# Designing a minibinder against the acyltransferase YncA: a variant-by-variant account

A single tryptophan stood out in this site, set among prolines, arginines and small helix residues, with an exposed methionine-leucine strand nearby. The target was the L-amino acid N-acyltransferase YncA from Pseudokineococcus, possibly one domain of it, and the binder was a 66-residue minibinder. Structures and binding effects here are all computed, and none was measured.

Target sequence: MLLRPRRDEDLPAVVEVLRAVHAADDYPSRWPDDPAGWMSLPGLHGAWVAVAPTDGAVVGHVALVAPARLPEGPPAGGPGTAEVVRLLVAPDRRRSGVGSLLLAEAVAAARADGLDVDLQVVAGSGAVDVYARLGWVETRRHAASWVGADGVPPQVVRMAPPGRAAAEAAR

Starting binder sequence: DELFYSDPDGSIFEIYVYQDEDGDWVVYVEIKEDEEFVEIYFATKEQALKRADILFEYLYYANVNR

The two are predicted to dock like this:
Amino acid sequence: MLLRPRRDEDLPAVVEVLRAVHAADDYPSRWPDDPAGWMSLPGLHGAWVAVAPTDGAVVGHVALVAPARLPEGPPAGGPGTAEVVRLLVAPDRRRSGVGSLLLAEAVAAARADGLDVDLQVVAGSGAVDVYARLGWVETRRHAASWVGADGVPPQVVRMAPPGRAAAEAAR
Amino acid sequence: DELFYSDPDGSIFEIYVYQDEDGDWVVYVEIKEDEEFVEIYFATKEQALKRADILFEYLYYANVNR
């Protein structure tokens, strides 16, 4: 598996991964009018694809955005925090380690540039438990700035990545 | 291989850093349980070693609380 920076020519393949994820998980809950635009995200700190070496197929994606690009603003702890977004794995490659490796590279790339990292997930989606098993730690909860299908803002959980301080705190 | 990291008994993950025949520096990361690996390319040894150190710290602490 090759893990490399995303290029503009990858966007059609990335949209097909998004389409497969949407069909499997209802993510995003509403299919975007412009999927390539939704994935391309202006002002990214970085974006990566996982590429199968046999045929060059894109099987996974992850991106980092600067805190100022997010509606909810930067996480507590400072303006130098990037957020992991658009973490996608082709449904037939799940539980293969591709998602874990994409996440690790996004965090490592941010840390190499002196940035802290976080992510957010909707509470009750099951993703909180997935990230917790990878050593991520909940830092706060808040109501979303949007409403769910029932007209009520869902709860959103922000999580920080594994590290020495987080591991010691969790003991 | 120029550099090797793993968890203490080598059963969870491994990281290698080496230079390929084109002169690019490769960080190789493997997750043993999933039988999956990635290769990440860097122009300089310094970039590759720095990334490998950070990946090691991340993966080590990702697995210490399992």

The tryptophan is W136 of the target. In the starting model, the binder's strands 3 and 4 covered target residues M1 to L3 and R93 to L101, while its helix 1 lay along A104 to A112 and reached W136 and P162. Each variant below is compared with the parent, meaning the best design so far, and its mutations were kept only if predicted binding improved.

## 1. D34H and E36W

D34, in a binder loop, touched target S96 and G97 and hydrogen-bonded to the backbone of G97. E36, on strand 4, formed a salt bridge with target R93 and also met S96 and V98. With D34H and E36W together, predicted binding was much weaker, so the parent stayed. H34 kept both neighbors but hydrogen-bonded to the backbone of S96 instead, and W36 lay against M1, R93 and S96. A likely reason is that both mutations removed negative charge close to an arginine.

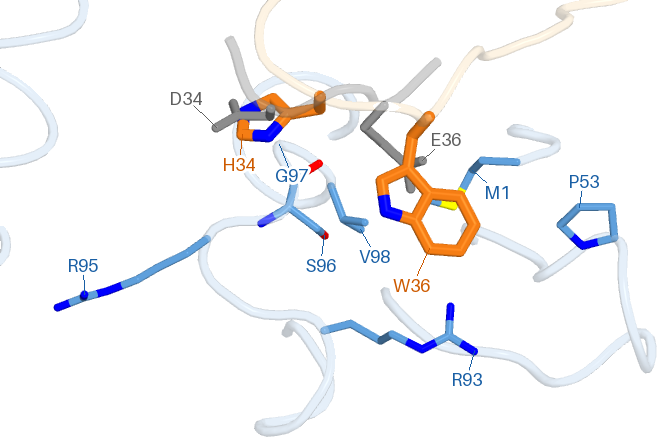
Close-up of D34H and E36W, with the old side chains in gray, the new ones in orange and target residues M1, P53, R93, R95, S96, G97 and V98 in blue. In every panel, a dashed line is a polar contact in that particular model; some don't hold up in repeat predictions, and the text doesn't count them.

## 2. E36N, E39Q and I40R

This variant changed three strand 4 positions. E36 paired with R93, E39 made backbone-to-backbone hydrogen bonds with M1 and L3, and I40 sat against L3 and E105. The variant was predicted to bind much worse than the parent, which was retained. N36 hydrogen-bonded to the backbones of M1 and S96, and R40 gained a salt bridge with E105, but Q39 made only slight contact with L2 and L3. The loss of E39's backbone hydrogen bonds probably mattered, though three mutations came together.

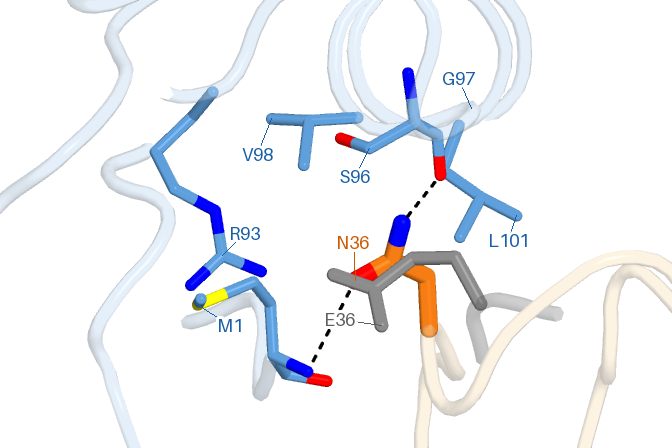
Close-up of E36N, with target residues M1, R93, S96, G97, V98 and L101.

## 3. D34E, E36L and R66L

D34 and E36 had the contacts already described, and R66, in a loop, only grazed target R133. Predicted binding fell sharply with all three mutations, and the parent stood. E34 still touched S96, L36 moved onto M1, G97 and L101, and L66 had no lasting contact. Leucine cannot pair with R93, which may explain part of the drop, but the variant could not say whether D34E helped or hurt.

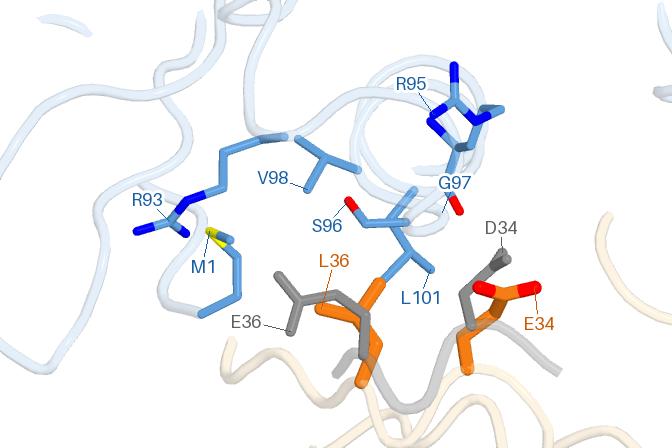
Close-up of D34E and E36L, with target residues M1, R93, R95, S96, G97, V98 and L101.

## 4. E36F, E39F and K50Y

E36 and E39 were mutated alongside K50, a helix 1 residue that touched A112 and hydrogen-bonded to its backbone. This variant, too, was predicted to bind much worse, and nothing was carried forward. Its modelled pose was too uncertain for the new contacts to be read. Putting phenylalanine in place of two charged strand residues is a plausible cause, but the model could not confirm it.

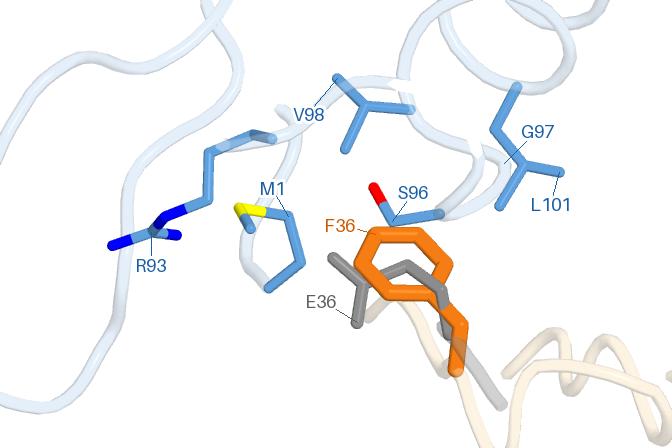
Close-up of E36F, with target residues M1, R93, S96, G97, V98 and L101.

## 5. F37Y and Y61W

F37, on strand 4, had light contact with M1 and L101. Y61, on helix 1, lay against P162, G163, R164 and A167. With F37Y and Y61W, predicted binding was stronger, and both mutations passed into the new parent. Y37 added a light touch on P53, while W61 kept the same four neighbors. The larger aromatic surface of tryptophan may suit that proline-and-arginine patch, although the two mutations were not separated.

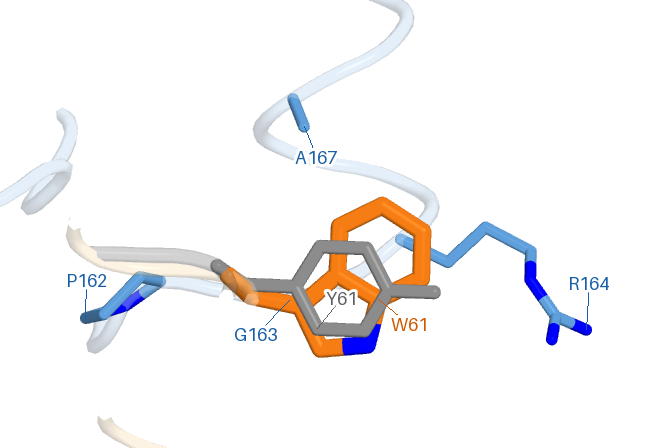
Close-up of Y61W, with target residues P162, G163, R164 and A167.

## 6. Y58F and A62R

Y58, on helix 1, touched A104, V107, W136 and P162 and hydrogen-bonded to W136. A62, one turn further along, met P162. Changing both made predicted binding much weaker, so the parent was unchanged. F58 gained L103 and P161 but lost W136 altogether, and R62 reached S100 with a hydrogen bond while keeping P162. Phenylalanine lacks the hydroxyl that tyrosine used at W136, a probable contributor, but A62R may have done harm as well.

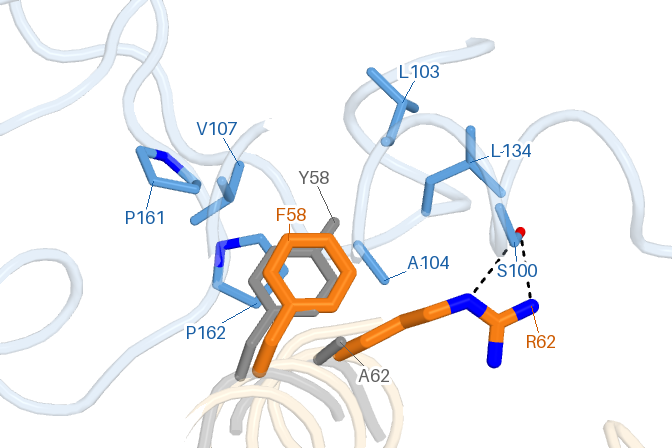
Close-up of Y58F and A62R, with target residues S100, L103, A104, V107, L134, P161 and P162.

## 7. V38P, E39Q and L55H

V38, on strand 4, nestled against M1, L3 and L101. E39 held its backbone hydrogen bonds to M1 and L3, and L55, on helix 1, covered A104 and A108. The three mutations were predicted to weaken binding greatly, and the parent was kept. No reliable placement came out of the model, so the new contacts are unknown. Proline cannot donate a backbone hydrogen bond and often disrupts strands, which may be why.

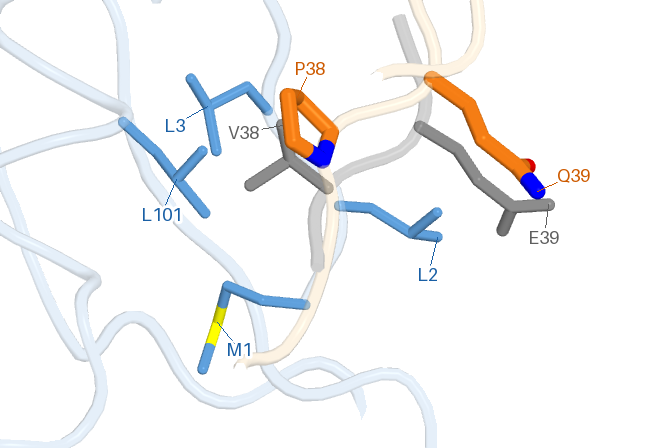
Close-up of V38P and E39Q, with target residues M1, L2, L3 and L101.

## 8. V38L and E39Y

The same two strand positions changed again, V38 with its hydrophobic contacts and E39 with its backbone pairing. Predicted binding was much weaker here as well, and neither mutation was kept. L38 lost L3, yet Y39 preserved both backbone hydrogen bonds and added side-chain contact with M1 and L2. Y37 even gained a backbone hydrogen bond with M1. The contacts do not readily explain the result; the extra bulk of leucine and tyrosine is one possibility.

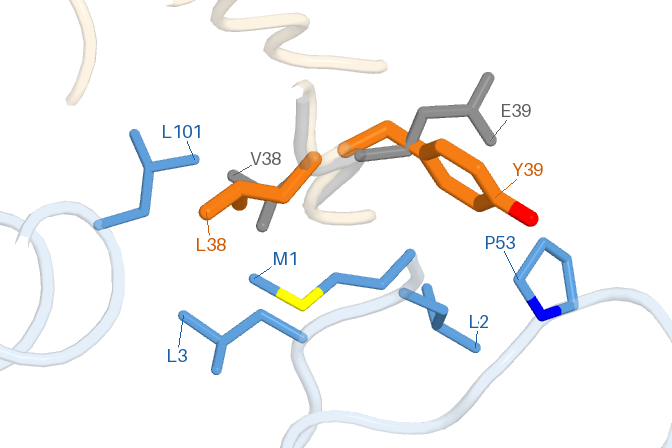
Close-up of V38L and E39Y, with target residues M1, L2, L3, P53 and L101.

## 9. I31Y, E36V and L55M

I31, on strand 3, touched L101, and L55 touched A104 and A108. In this parent's model, E36 lay near S96, G97 and V98 without a listed salt bridge. The variant was predicted to bind far worse, leaving the parent in place. Y31 reached G97 and S100, with a hydrogen bond to S100, V36 met M1, G97 and L101, and M55 kept L55's contacts. Elsewhere, E39 lost its backbone hydrogen bonds and Y41 lost L2, so the strand pairing seems to have been disturbed.

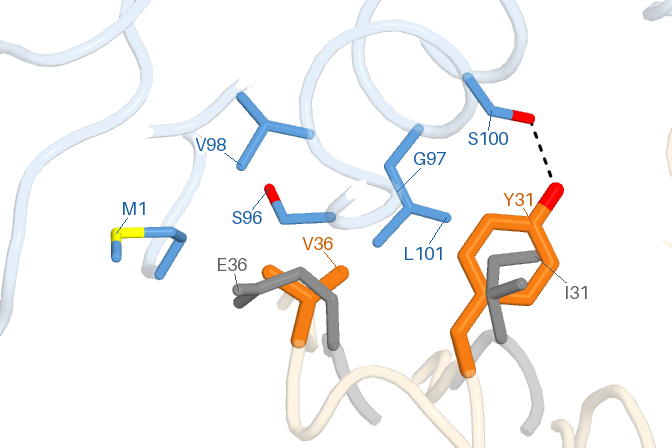
Close-up of I31Y and E36V, with target residues M1, S96, G97, V98, S100 and L101.

## 10. E36M and R51F

E36 was paired this time with R51, a helix 1 residue that formed a salt bridge with E105 and rested on A108 and A109. A large loss of predicted binding followed, and the parent remained. The new side chains could not be placed with confidence. Both mutations swapped a charged residue for a hydrophobic one, and R51F gave up the partner of E105, which probably hurt.

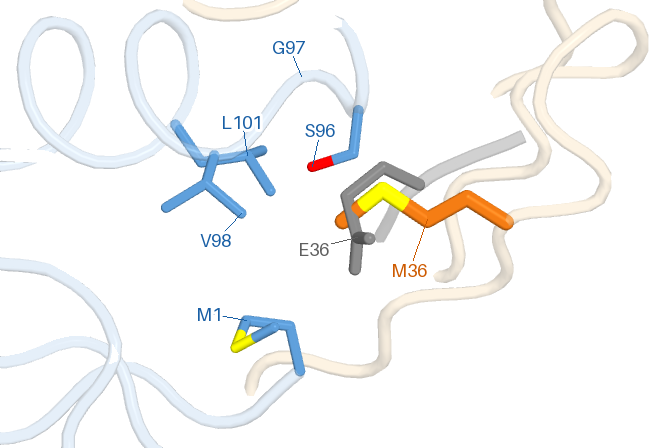
Close-up of E36M, with target residues M1, S96, G97, V98 and L101.

## 11. E36P, Y37R and R51Q

Y37 touched M1, P53 and L101 only lightly, while E36 and R51 had the roles just described. All three mutations together were predicted to bind much worse, so none was adopted. Again the modelled pose was too unsure to interpret. Glutamine is polar but uncharged, so it could not replace R51's salt bridge with E105, one likely factor among three mutations.

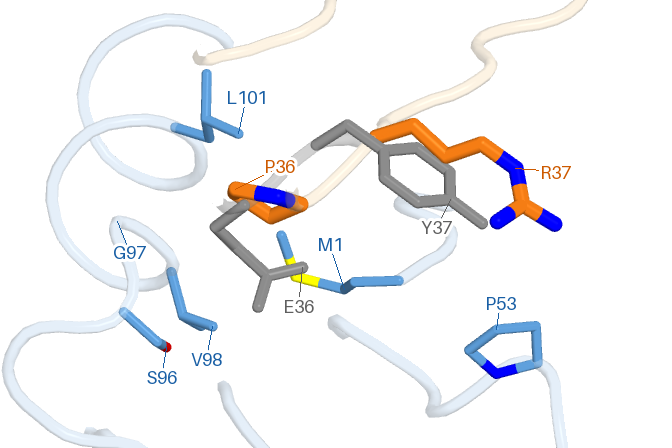
Close-up of E36P and Y37R, with target residues M1, P53, S96, G97, V98 and L101.

## 12. D34E, V38A and L59F

D34 touched S96 and G97, V38 touched M1, L3 and L101, and L59, on helix 1, only brushed A104. This combination was predicted to bind better, and all three mutations entered the new parent. E34 kept both contacts, A38 held L3 and L101 but let go of M1, and F59 settled against A104. Y37 gained a backbone hydrogen bond with M1, while E36 lost V98 and Y58 lost its packing on W136. Smaller alanine may have let the strand sit closer, but no single mutation can claim the gain.

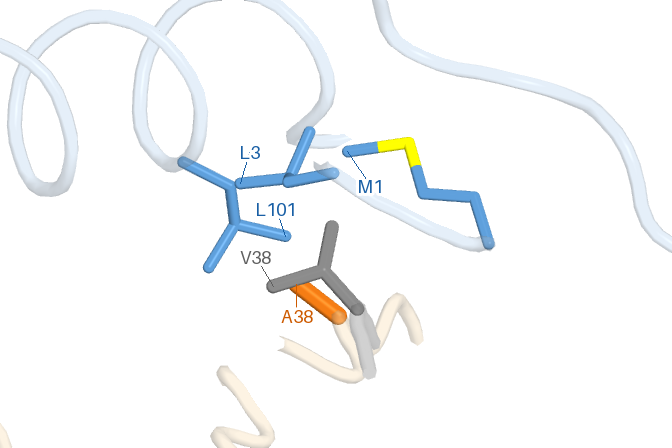
Close-up of V38A, with target residues M1, L3 and L101.

## 13. I31T and R51G

In the new parent, I31 touched G97 and L101, and R51 still paired with E105 and covered A108 and A109. Predicted binding became much weaker with both mutations, and the parent held. T31 kept only L101, G51 made no steady contact, and the whole pose shifted. Glycine has no side chain to meet E105, which fits the loss.

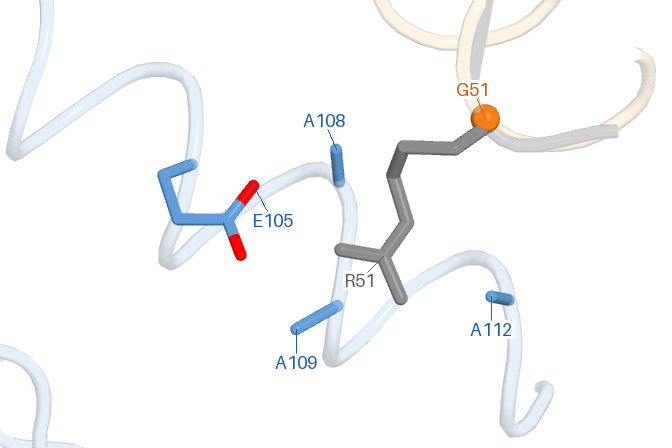
Close-up of R51G, with target residues E105, A108, A109 and A112.

## 14. Y37F, E39T and K50Y

Y37 and E39 both made backbone hydrogen bonds, Y37 to M1 and E39 to M1 and L3. K50 still hydrogen-bonded to the backbone of A112. Predicted binding was essentially unchanged, and the parent was kept. F37 and T39 preserved every one of those backbone bonds, Y50 stayed against A112 without the hydrogen bond, and A38 regained M1. The intact backbone pairing probably explains the tolerance.

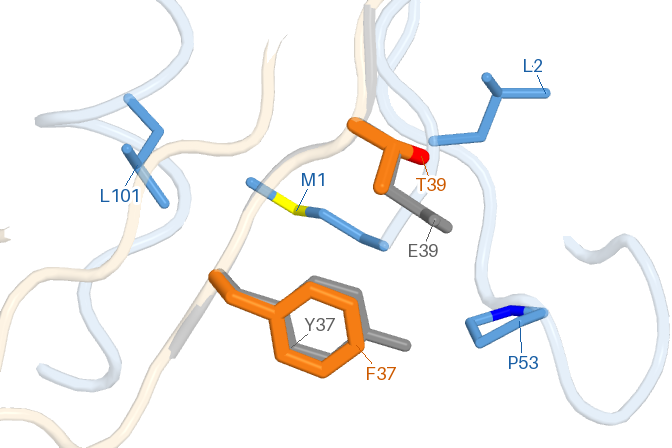
Close-up of Y37F and E39T, with target residues M1, L2, P53 and L101.

## 15. Y37V, R51V and W61M

Y37 had its backbone bond to M1, R51 its salt bridge with E105, and W61 its contacts with P162, G163, R164 and A167. The triple variant was predicted to bind much worse, and the parent stayed. V37 kept the backbone bond and A38 touched M1, but V51 only skimmed A108, and M61 lost R164 and A167. Uncharged valine could not pair with E105, a likely part of the loss alongside the missing tryptophan.

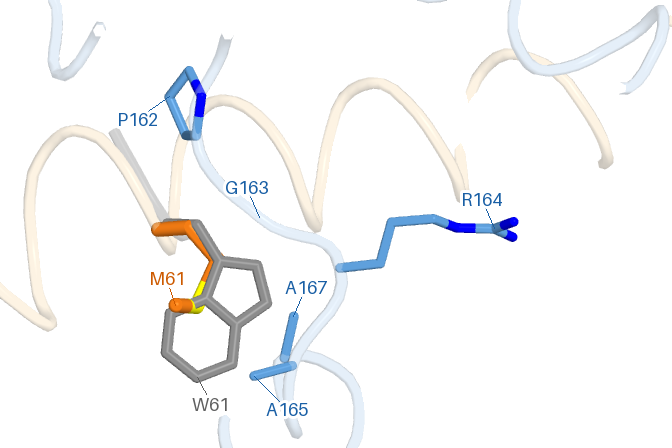
Close-up of W61M, with target residues P162, G163, R164, A165 and A167.

## 16. A43E and K50E

A43, in a loop, had no steady target contact, and K50 had its hydrogen bond to the backbone of A112. With both changed to glutamate, predicted binding stayed level with the parent, which was not replaced. E43 still touched nothing lasting, and E50 had only a faint contact with A112. The lysine's hydrogen bond therefore seems to have counted for little.

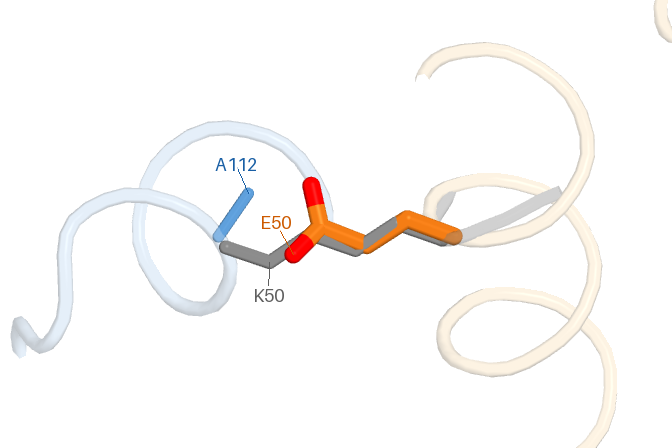
Close-up of K50E, with target residue A112.

## 17. I31Y and I40W

I31 touched G97 and L101, and I40 touched L3 and E105. Both became large aromatics, and the variant was predicted to bind much worse, so neither was kept. Y31 met only S100, while W40 kept I40's neighbors and added a hydrogen bond to E105. F59 gained L101, but V29 lost L101, E34 lost S96 and R51 lost its packing on E105. The added bulk probably displaced those neighbors.

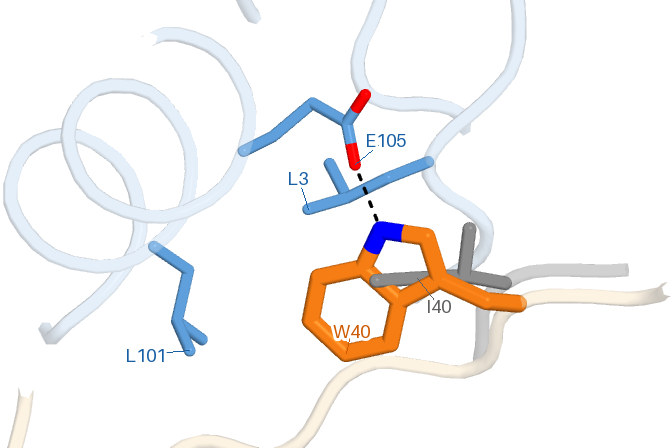
Close-up of I40W, with target residues L3, L101 and E105.

## The final design

The best design was the parent from variant 12, carrying D34E, F37Y, V38A, L59F and Y61W. It was predicted to bind far better than the start.

Final binder sequence: DELFYSDPDGSIFEIYVYQDEDGDWVVYVEIKEEEEYAEIYFATKEQALKRADILFEYFYWANVNR

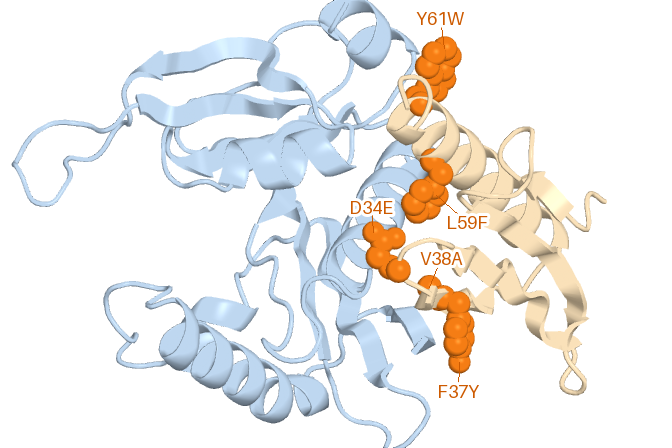
The whole final complex, with the target pale blue, the binder pale orange and the side chains that differ from the start shown as orange spheres.

## What this target wants from a binder

The predictions favored keeping a glutamate at 36, near target R93: every replacement tried, whether polar, aliphatic, aromatic or proline, came with a large loss, though always beside other mutations. They likewise favored arginine at 51 facing E105, since phenylalanine, glutamine, glycine and valine all appeared in much weaker variants.

On strand 4, backbone pairing with M1 and L3 looked more important than the side chain at 39, where threonine was tolerated in company. Position 38 seemed to want something small, as alanine came with a gain and leucine and proline with losses. Positions 31 and 40 were best left as isoleucine, facing G97 and L101, and L3 and E105.

On helix 1, a tyrosine at 58 suited W136, and a tryptophan at 61 suited the patch from P162 to A167. Position 50 was forgiving, so it is a sensible place to adjust other properties. The things to avoid are uncharged residues at 36 or 51, and extra bulk at 31, 38 or 40. Because mutations were always tested in groups, single changes at these positions would be the most useful next check.